Editing a nanobody against RecF

The target is the DNA replication and repair protein RecF from Pseudoalteromonas atlantica.

Target sequence: MKLDSVQIRNLRNLQHVTFKPSHGVNFILGINGSGKSSILEAIHYLGFGRSFRTSKHKNVIQNEQESFTVFCECLEDSTTQRLGLSRSINDTVSVSINGIKGNKVSDLVSLLPVQIFTPQSSDILLGAPKLRRKYIDWCLFHVEHSFLTCSNAYSRLLKHNNALCRKQQVGYANPQRVYWTDLLAQYGSELTEFRNAMMTRLIPLITSNLAQFLPEFCVEISYYRGWEKGLELNEALTKSADRDYKNGYISVGPHKADVRFKISGKPAQEVLSRGQLRMLVAALQLATTQCLMSYTQKTCIFLLDDVGAELDAAKREVFIDRLLESNTQLFVTAIEEHQLEFIDKYQNKKMFHVEHGQVREES

Starting nanobody, numbered sequentially along its chain: EVQLVESGGGLVQPGRSLTLSCAASGFTFSEYDYSWYRQAPGKQRELVALIYGGSTLYADSVKGRFTISRDNAKNSIYLQMNSLRPEDTALYYCAAETVDWFSGTESTDYWGQGTQVTVSS

Predicted starting complex, target first:
Amino acid sequence: MKLDSVQIRNLRNLQHVTFKPSHGVNFILGINGSGKSSILEAIHYLGFGRSFRTSKHKNVIQNEQESFTVFCECLEDSTTQRLGLSRSINDTVSVSINGIKGNKVSDLVSLLPVQIFTPQSSDILLGAPKLRRKYIDWCLFHVEHSFLTCSNAYSRLLKHNNALCRKQQVGYANPQRVYWTDLLAQYGSELTEFRNAMMTRLIPLITSNLAQFLPEFCVEISYYRGWEKGLELNEALTKSADRDYKNGYISVGPHKADVRFKISGKPAQEVLSRGQLRMLVAALQLATTQCLMSYTQKTCIFLLDDVGAELDAAKREVFIDRLLESNTQLFVTAIEEHQLEFIDKYQNKKMFHVEHGQVREES
Amino acid sequence: EVQLVESGGGLVQPGRSLTLSCAASGFTFSEYDYSWYRQAPGKQRELVALIYGGSTLYADSVKGRFTISRDNAKNSIYLQMNSLRPEDTALYYCAAETVDWFSGTESTDYWGQGTQVTVSS
């Protein structure tokens, strides 16, 4: 779905903002502190149910307000859809889909695939394995119907099995622990099958994109499933059981998985400069956008925060061109108009100016 | 404030049925997954049933006899207990948790105070 209109209420410095974006590329200009990143945060909230800037929902609500609200109208198969999310100080969430309330956040976010590229996006490569697992899992969530149910079951079973490990650690054995560990292995194996299949789809796309963004490097991409090769997951859980009971947690499984990027046998993050790491991240996010289009025909909404940061102009232009070719609706923030001189070639575009939390479309 | 209030417990004969209810308030009901736990005298609390994303999981000891369900319109969770056995005698707890990797919310356990089920002739 592509956004036809956006309404934002009481989100940071945005008291009441309404604008009608282009289905192509939308440029949002403003000085730091004007509210341009808060517009991206509102759209991101529709696609993730949370902020990319803070984990604390109270920090997103405008001062002295009880809640914030984001509404949009979208086009799907010639039919307008109306989507809304409101979150209050007391963490009450309200999701509306075509005037019907009581929906889950997951129902909303499944309708709006959103990706974001920020100056901090290199954390996918520099950060903990959890961030690389989230990268795969974002694509699985939008492409694989059964993924969310399996992932949630695994997480619940992992929590329960960790609790059983802690009780065994202090001398309390549960007579059903083998039953619960076998269920953990069953869902963990299924989750791993989803991730293996997704990596098989993504690796060729990432490799193709890297030929364009980092032609001077051969990046080797591999998936570590979270336990040793040659064992079934239940065998690995049995092998680690004494250590896990001693330590009070499950130490093997898909919750320990990682995606590894190597150049000449070394971790890519030790070889690449900061600018080159950003190009690797761009190749990764373009690959998930391409995968989404190929398997679902869904429009990705892509948010580029501070386009003037650290991508050279040629690579930036290629990235935007490739995203638009992948049926993407773009929202790009910048501080200064001269950072956007390449945009004259785009026919389906709009320009917006943001000052003191107010948005004006350039005629 | 968050509240989970269980009801429907009581004394029943072996082979009979009971329905437990859990009424939830003070939070967005649809955002949570729900479970039933039980604690028999002198034993540890154990997971009985879990409902998540329209799917269910059951402990081996209750599989085929118990059914967990939810009613989002009434903010309520149910446990239908059929073919009750004396070993099902326990204090039954309702619990609410979040584990959605999209929510950004840490997993938070909310517990009810429990309802007693006693199965004896």
């Amino acid at each position: 779905m592509k956004l036809d209109s956006v309404q934002i209420r009481n989100l940071r410095n945005l008291q009441h903002v309404t604008f009608k974006p282009s289905h192509g590329v939308n440029f949002i200009l403003g000085i730091n502190g004007s509210g341009k990143s808060s517009i991206l945060e509102a759209i991101h909230y529709l696609g993730f149910g949370r902020s990319f800037r803070t984990s604390k929902h109270k920090n997103v609500i405008q001062n002295e307000q009880e809640s914030f609200t984001v509404f949009c109208e979208c086009l799907e198969d010639s039919t307008t859809q109306r989507l809304g999310l409101s979150r209050s100080i007391n963490d009450t969430v309200s999701v509306s889909i075509n005037g019907i309330k009581g929906n889950k956040v997951s129902d909303l976010v499944s309708l709006l695939p959103v990706q974001i590229f920020t100056p901090q996006s290199s954390d996918i490569l520099l950060g903990a394995p959890k961030l690389r697992r989230k990268y795969i899992d974002w694509c699985l969530f939008h492409v694989e119907h059964s993924f969310l149910t399996c992932s949630n079951a695994y997480s619940r079973l992992l929590k329960h099995n960790n609790a059983l490990c802690r009780k065994q650690q202090v001398g309390y054995a549960n007579p059903q622990r083998v039953y619960w560990t076998d269920l953990l292995a069953q869902y963990g194996s299924e989750l791993t099958e989803f991730r293996n299949a997704m990596m098989t789809r993504l690796i060729p796309l990432i490799t193709s994109n890297l030929a364009q963004f980092l032609p001077e490097f051969c990046v080797e991409i591999s998936y570590y499933r979270g336990w040793e090769k040659g064992l079934e997951l239940n065998e690995a859980l049995t092998k680690s059981a004494d250590r896990d009971y001693k330590n009070g947690y499950i130490s093997v499984g898909p919750h320990k998985a990682d995606v590894r990027f190597k150049i000449s046998g070394k971790p890519a993050q030790e070889v690449l400069s900061r600018g080159q790491l950003r190009m690797l991240v761009a190749a990764l996010q373009l690959a998930t956008t391409q995968c989404l289009m190929s398997y679902t025909q869904k429009t990705c909404i892509f948010l580029l925060d501070d386009v003037g940061a650290e991508l050279d102009a040629a690579k930036r232009e290629v990235f935007i061109d490739r995203l638009l070719e992948s049926n993407t609706q773009l929202f790009v923030t910048a501080i200064e108009e001269h950072q956007l001189e390449f945009i004259d070639k785009y026919q389906n575009k709009k320009m917006f100016h943001v000052e003191h939390g107010q948005v004006r479309e350039e005629s | 404030e968050v509240q989970l209030v269980e009801s429907g417990g009581g004394l029943v004969q072996p082979g009979r049925s009971l329905t437990l209810s859990c009424a939830a308030s003070g939070f967005t009901f649809s955002e949570y997954d729900y479970s039933w736990y039980r604690q028999a005298p002198g034993k540890q609390r154990e997971l009985v049933a879990l409902i998540y994303g329209g799917s269910t999981l059951y402990a081996d000891s209750v599989k085929g006899r118990f059914t967990i369900s939810r009613d989002n319109a009434k903010n309520s969770i149910y446990l239908q207990m059929n073919s009750l056995r004396p070993e099902d005698t326990a204090l039954y707890y309702c619990a609410a948790e979040t584990v959605d990797w999209f929510s950004g919310t840490e997993s938070t356990d909310y517990w009810g105070q429990g309802t007693q089920v006693t199965v004896s002739s």

All structures here are computer models, and the binding outcomes drawn from them are predictions, not measurements.

1. What does Phe27Arg + Leu50Met do to the starting binder? Phe27 in CDR1 has no steady partner, while Leu50 in CDR2 rests against the target's Arg156. Result: A large predicted loss, so the start remains the running best. The variant has no reliable modeled placement, and neither edit can be singled out.

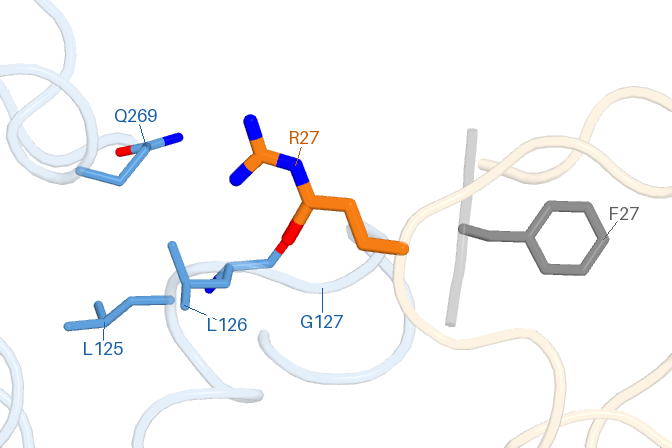
Phe27Arg near target Leu125, Leu126 and Gln269, with the old binder overlaid on the new pose (old side chain gray, new orange, target blue). Here and below, any dashes link polar atoms that lie close in one sampled model; some don't hold up in repeat predictions, and the text doesn't count them.

2. How does Thr28Tyr + Ser30Gln + Trp101His + Ser107Gln fare? Thr28 hydrogen-bonds to the backbone of target Val93, and both serines only graze RecF. Trp101 in CDR3 lies against target Asp137, Phe141, Phe147 and Leu148. Result: Computed binding goes down, and the edits are dropped. The pose is uncertain, but a smaller, more polar histidine may cover that mostly hydrophobic patch poorly.

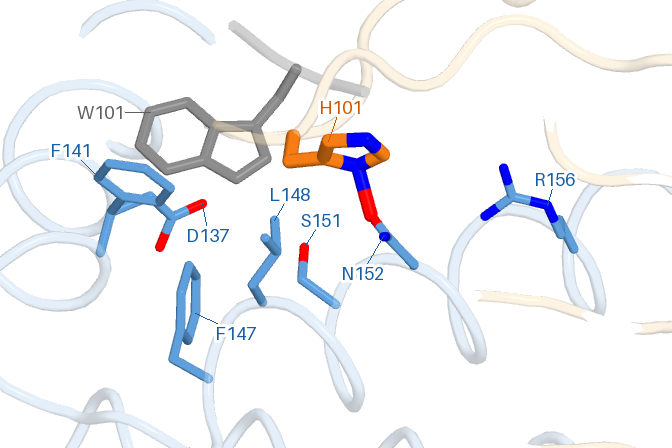
Trp101His with target Asp137, Phe141, Phe147 and Leu148.

3. What follows from Val99Tyr + Asp100Val + Ser107Asp, all in CDR3? Val99 touches target Ser155 and Arg156, Asp100 has no steady contact, and Ser107 brushes target Lys159. Result: The variant ranks lower and is set aside. No dependable pose emerges, so crowding by the bulky tyrosine is only a guess.

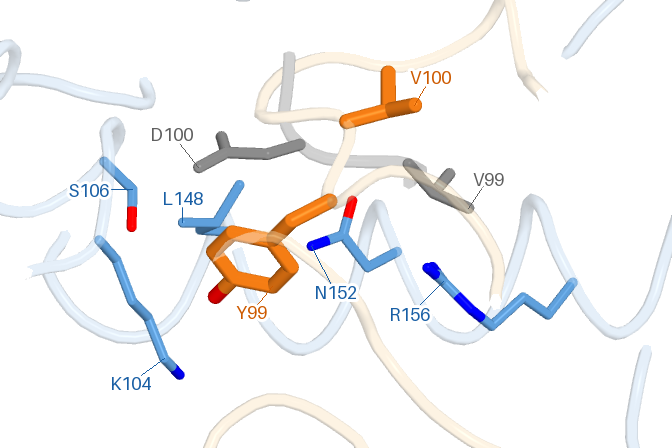
Val99Tyr + Asp100Val near target Asn152 and Arg156, with the old binder overlaid on the new pose.

4. What about Ser30Asn + Val99Ile + Thr105Glu + Glu106Thr + Ser107Thr? Of the old residues, only Val99 sits firmly on RecF, at Ser155 and Arg156. Result: A large predicted gain makes this the running best. Ile99 meets target Asn152 and Arg156, Thr106 reaches target Ser155, and binder Asp33 gains a salt bridge to target Lys104. CDR3 may fit this target helix better, though the five edits cannot be separated.

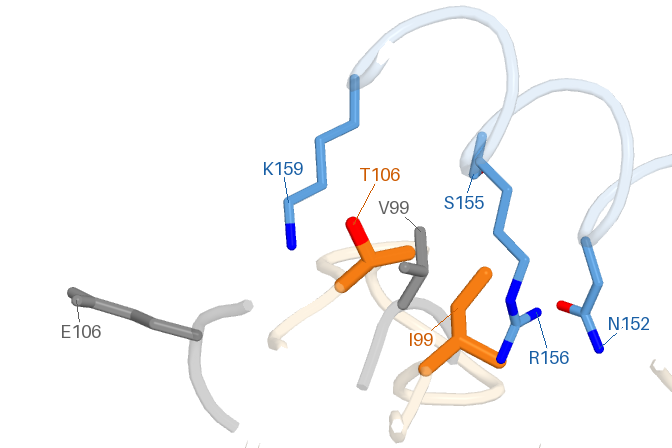
Val99Ile + Glu106Thr with target Asn152, Ser155, Arg156 and Lys159.

5. Does Thr108Glu matter? Thr108 in CDR3 lightly touches the target's positively charged Lys159. Result: Predicted affinity is about the same, and Thr108 stays. The glutamate finds no steady partner, which may be why its charge adds nothing.

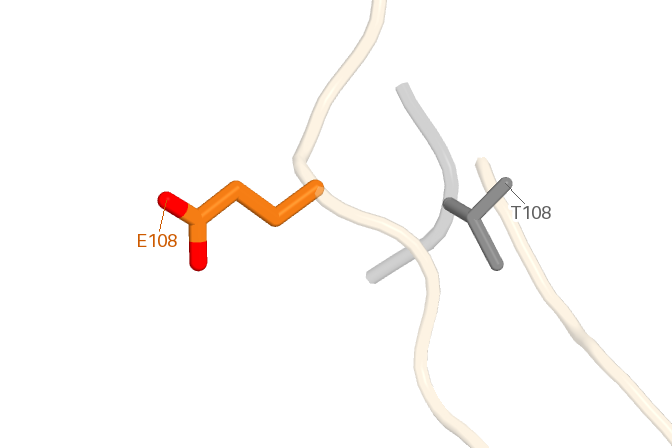
Thr108Glu, with the old binder overlaid on the new pose and no target residue near enough to draw.

6. How does Glu31Asp + Leu50Phe compare? Glu31 in CDR1 skims target residues 93–95 and 102–104, and Leu50 leans on target Arg156. Result: Computed binding holds level, and neither edit is kept. Phe50 still meets Arg156, which gains a hydrogen bond from binder Tyr37 but loses its salt bridge with binder Asp33. These changes may offset each other.

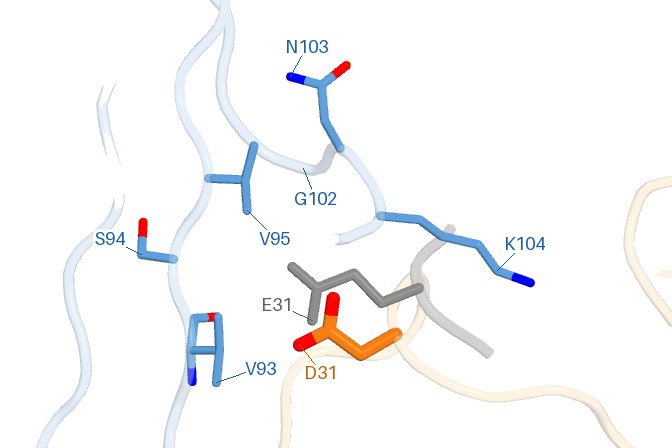
Glu31Asp with target Val93 to Val95 and Gly102 to Lys104.

7. What happens with Leu50Phe + Thr107Ser + Asp109Gln? Leu50 contacts target Arg156, Thr107 grazes target Lys159, and Asp109 has no steady partner in the running best. Result: Predicted affinity is higher, giving a new running best. Phe50 lies against Arg156, a favorable kind of pairing between an aromatic ring and a cation, and the Tyr37 hydrogen bond appears again. Variant 6 has both features without a gain, however, so the contacts do not explain the difference.

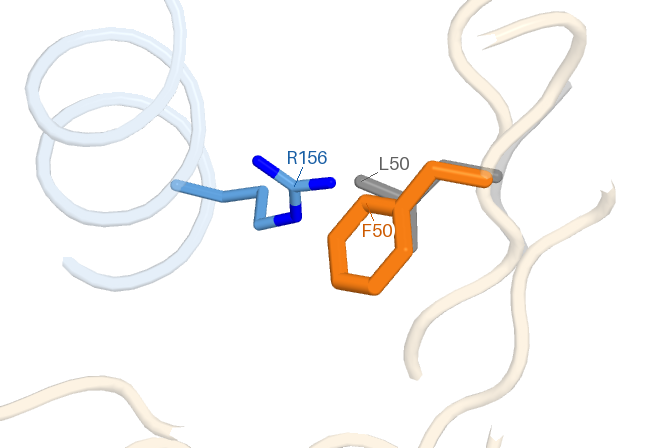
Leu50Phe with target Arg156.

8. What does Thr108Met do, now that Thr108 hydrogen-bonds to target Lys159? Result: The variant ranks about the same and is not carried forward. Met108 gives up that bond and only brushes target Asp91, while binder Leu57 gains contact with target Leu183. The bond seems dispensable, or else its loss is compensated.

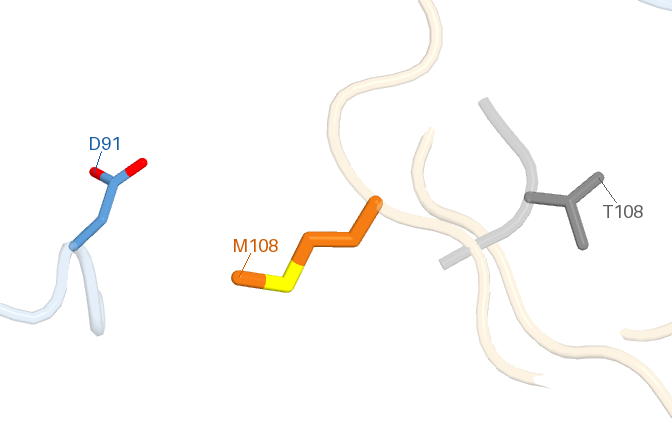
Thr108Met near target Asp91, with the old binder overlaid on the new pose.

9. Where does Glu97Asp + Ser103Lys land? In CDR3, Glu97 forms salt bridges with target Arg156 and Lys159, and Ser103 skims target Arg50 and Lys134. Result: The pair is predicted to destabilize the complex greatly and is discarded. Asp97 keeps both bridges and Lys103 rests on target Ser155, but the binder loses its Tyr37 hydrogen bond and its Asp33 bridge to Lys104. The shorter acid may pull the binder out of position, or the lysine may be repelled by Arg50 and Lys134.

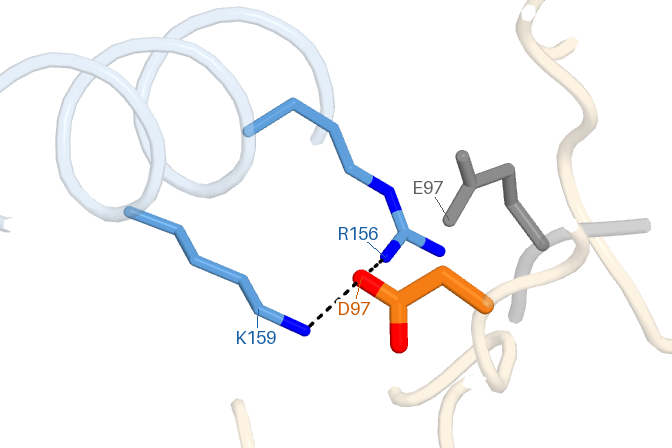
Glu97Asp with target Arg156 and Lys159.

10. What comes of Ser103Thr + Thr106Val? Ser103 has only glancing contact with target Arg50 and Lys134, and Thr106 sits on target Ser155. Result: Computed binding goes up slightly, and this becomes the running best. Thr103 settles against Lys134, and Val106 spans target Ser155, Arg156 and Lys159, although binder Glu97 loses its bridge to Lys159. The added methyl groups plausibly suit the long carbon stems of these basic residues.

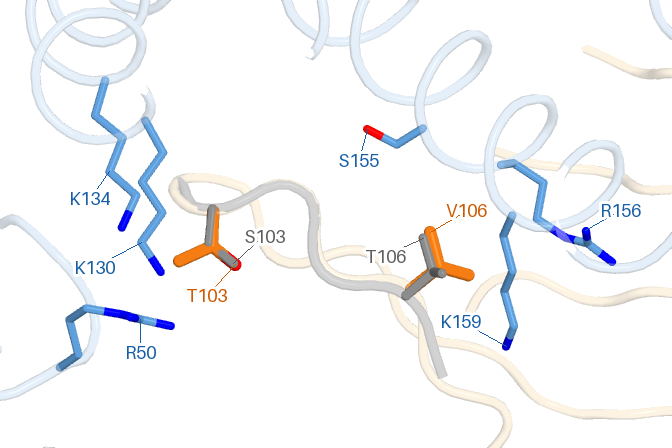
Ser103Thr + Thr106Val with target Lys134, Ser155, Arg156 and Lys159.

11. How does Thr103Ser + Val106Thr + Thr108Asp turn out? Thr103 and Val106 make the contacts just described, and Thr108 hydrogen-bonds to target Lys159. Result: A slight predicted loss leaves the running best in place. Ser103 loosens from target Lys134, Thr106 hydrogen-bonds to Lys159 but covers less of the helix, and Asp108 has no steady partner. This suggests the nonpolar packing helps, though Asp108 may share the blame.

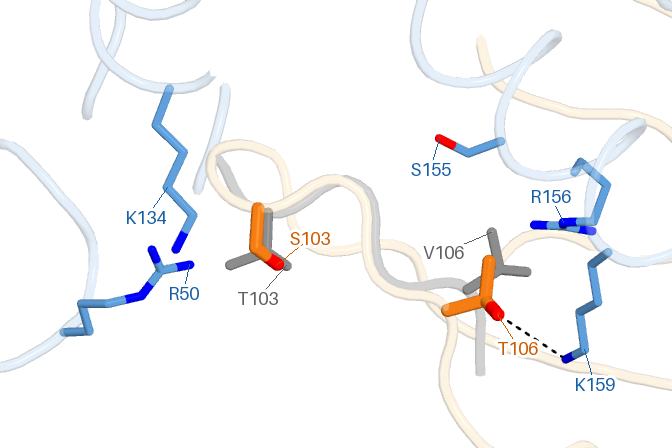
Thr103Ser + Val106Thr with target Arg50, Lys134, Ser155 and Lys159.

12. What is the effect of Asn30Glu? Asn30 in CDR1 just reaches target Gly102 and Lys104. Result: Predicted affinity is essentially unchanged, so Asn30 remains. Glu30 makes the same faint contacts, apparently too loose to profit from the lysine's opposite charge.

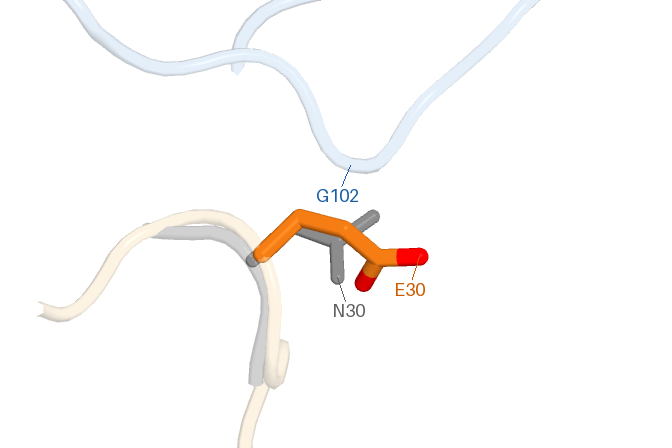
Asn30Glu with target Gly102.

13. How does the complex respond to Phe50Trp + Gly54Asp + Gln109Asp? Phe50 lies on target Arg156, while Gly54 in CDR2 and Gln109 in CDR3 lack steady contacts. Result: Computed binding hardly moves, and the edits are left behind. Trp50 keeps Arg156 and adds target Ala153, while neither aspartate engages RecF. There appears to be room for the larger ring.

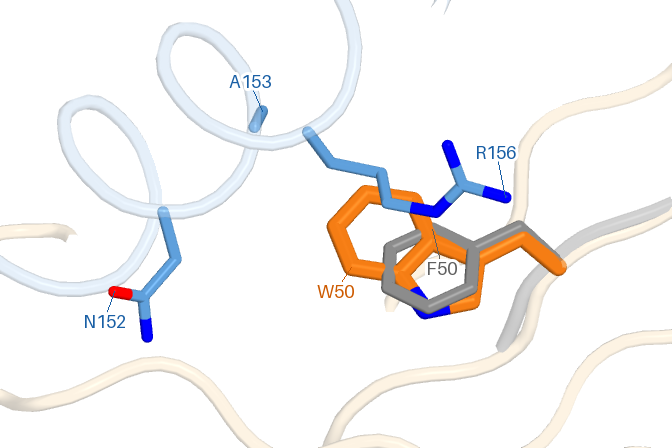
Phe50Trp with target Asn152, Ala153 and Arg156.

14. What does Glu31Asp + Gly54Asp + Gln109Asp bring? Glu31 grazes the target strand at 93–95 and loop at 102–104, and the other two have no steady partners. Result: The variant ranks slightly lower and is not kept. Asp31 no longer reaches target Ser94 or Val95, and the other aspartates stay unpaired. Shorter reach may cost a little, but variant 6 carries Glu31Asp without a net loss, so the cause is unclear.

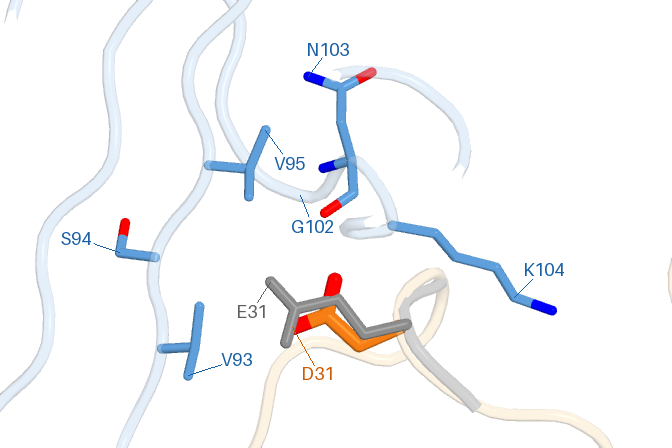
Glu31Asp beside target Val93 to Val95 and Gly102 to Lys104.

The overall best is variant 10, with far higher predicted affinity than the start and a confidently modeled interface. Its net edits are Ser30Asn + Leu50Phe + Val99Ile + Ser103Thr + Thr105Glu + Glu106Val + Asp109Gln.

Final sequence: EVQLVESGGGLVQPGRSLTLSCAASGFTFNEYDYSWYRQAPGKQRELVAFIYGGSTLYADSVKGRFTISRDNAKNSIYLQMNSLRPEDTALYYCAAETIDWFTGEVSTQYWGQGTQVTVSS

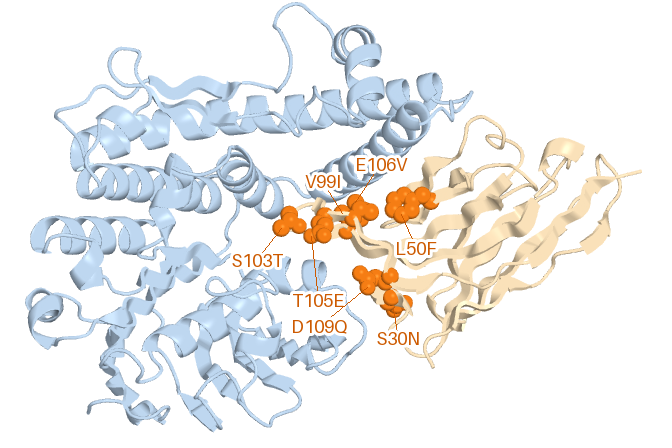
The final complex, with the target pale blue, the binder pale orange and side chains that differ from the start as orange spheres.

The predictions favor a binder that covers the RecF helix from Asn152 to Lys159 with an aromatic ring at position 50, branched nonpolar side chains at 99 and 106, and Glu97 paired with target Arg156. Nearby, they favor large aromatics at binder 101 and 102 against target Phe48, Trp138 and Phe141, and a small, neutral threonine at 103 against target Lys134. These preferences are inferred from grouped edits and modeled contacts. Binder Leu47, Tyr52 and Leu57 supply further packing, and Asp33 and Asp100 pair with target Lys104 and Arg50, respectively.

The predictions argue against Arg27, Met50, Asp97, Tyr99, His101 and Lys103 in the binder, at least in the combinations tried. They also show no benefit from new acids at binder positions 30, 54 and 108, suggesting that a charge needs a well-placed partner even on this basic surface.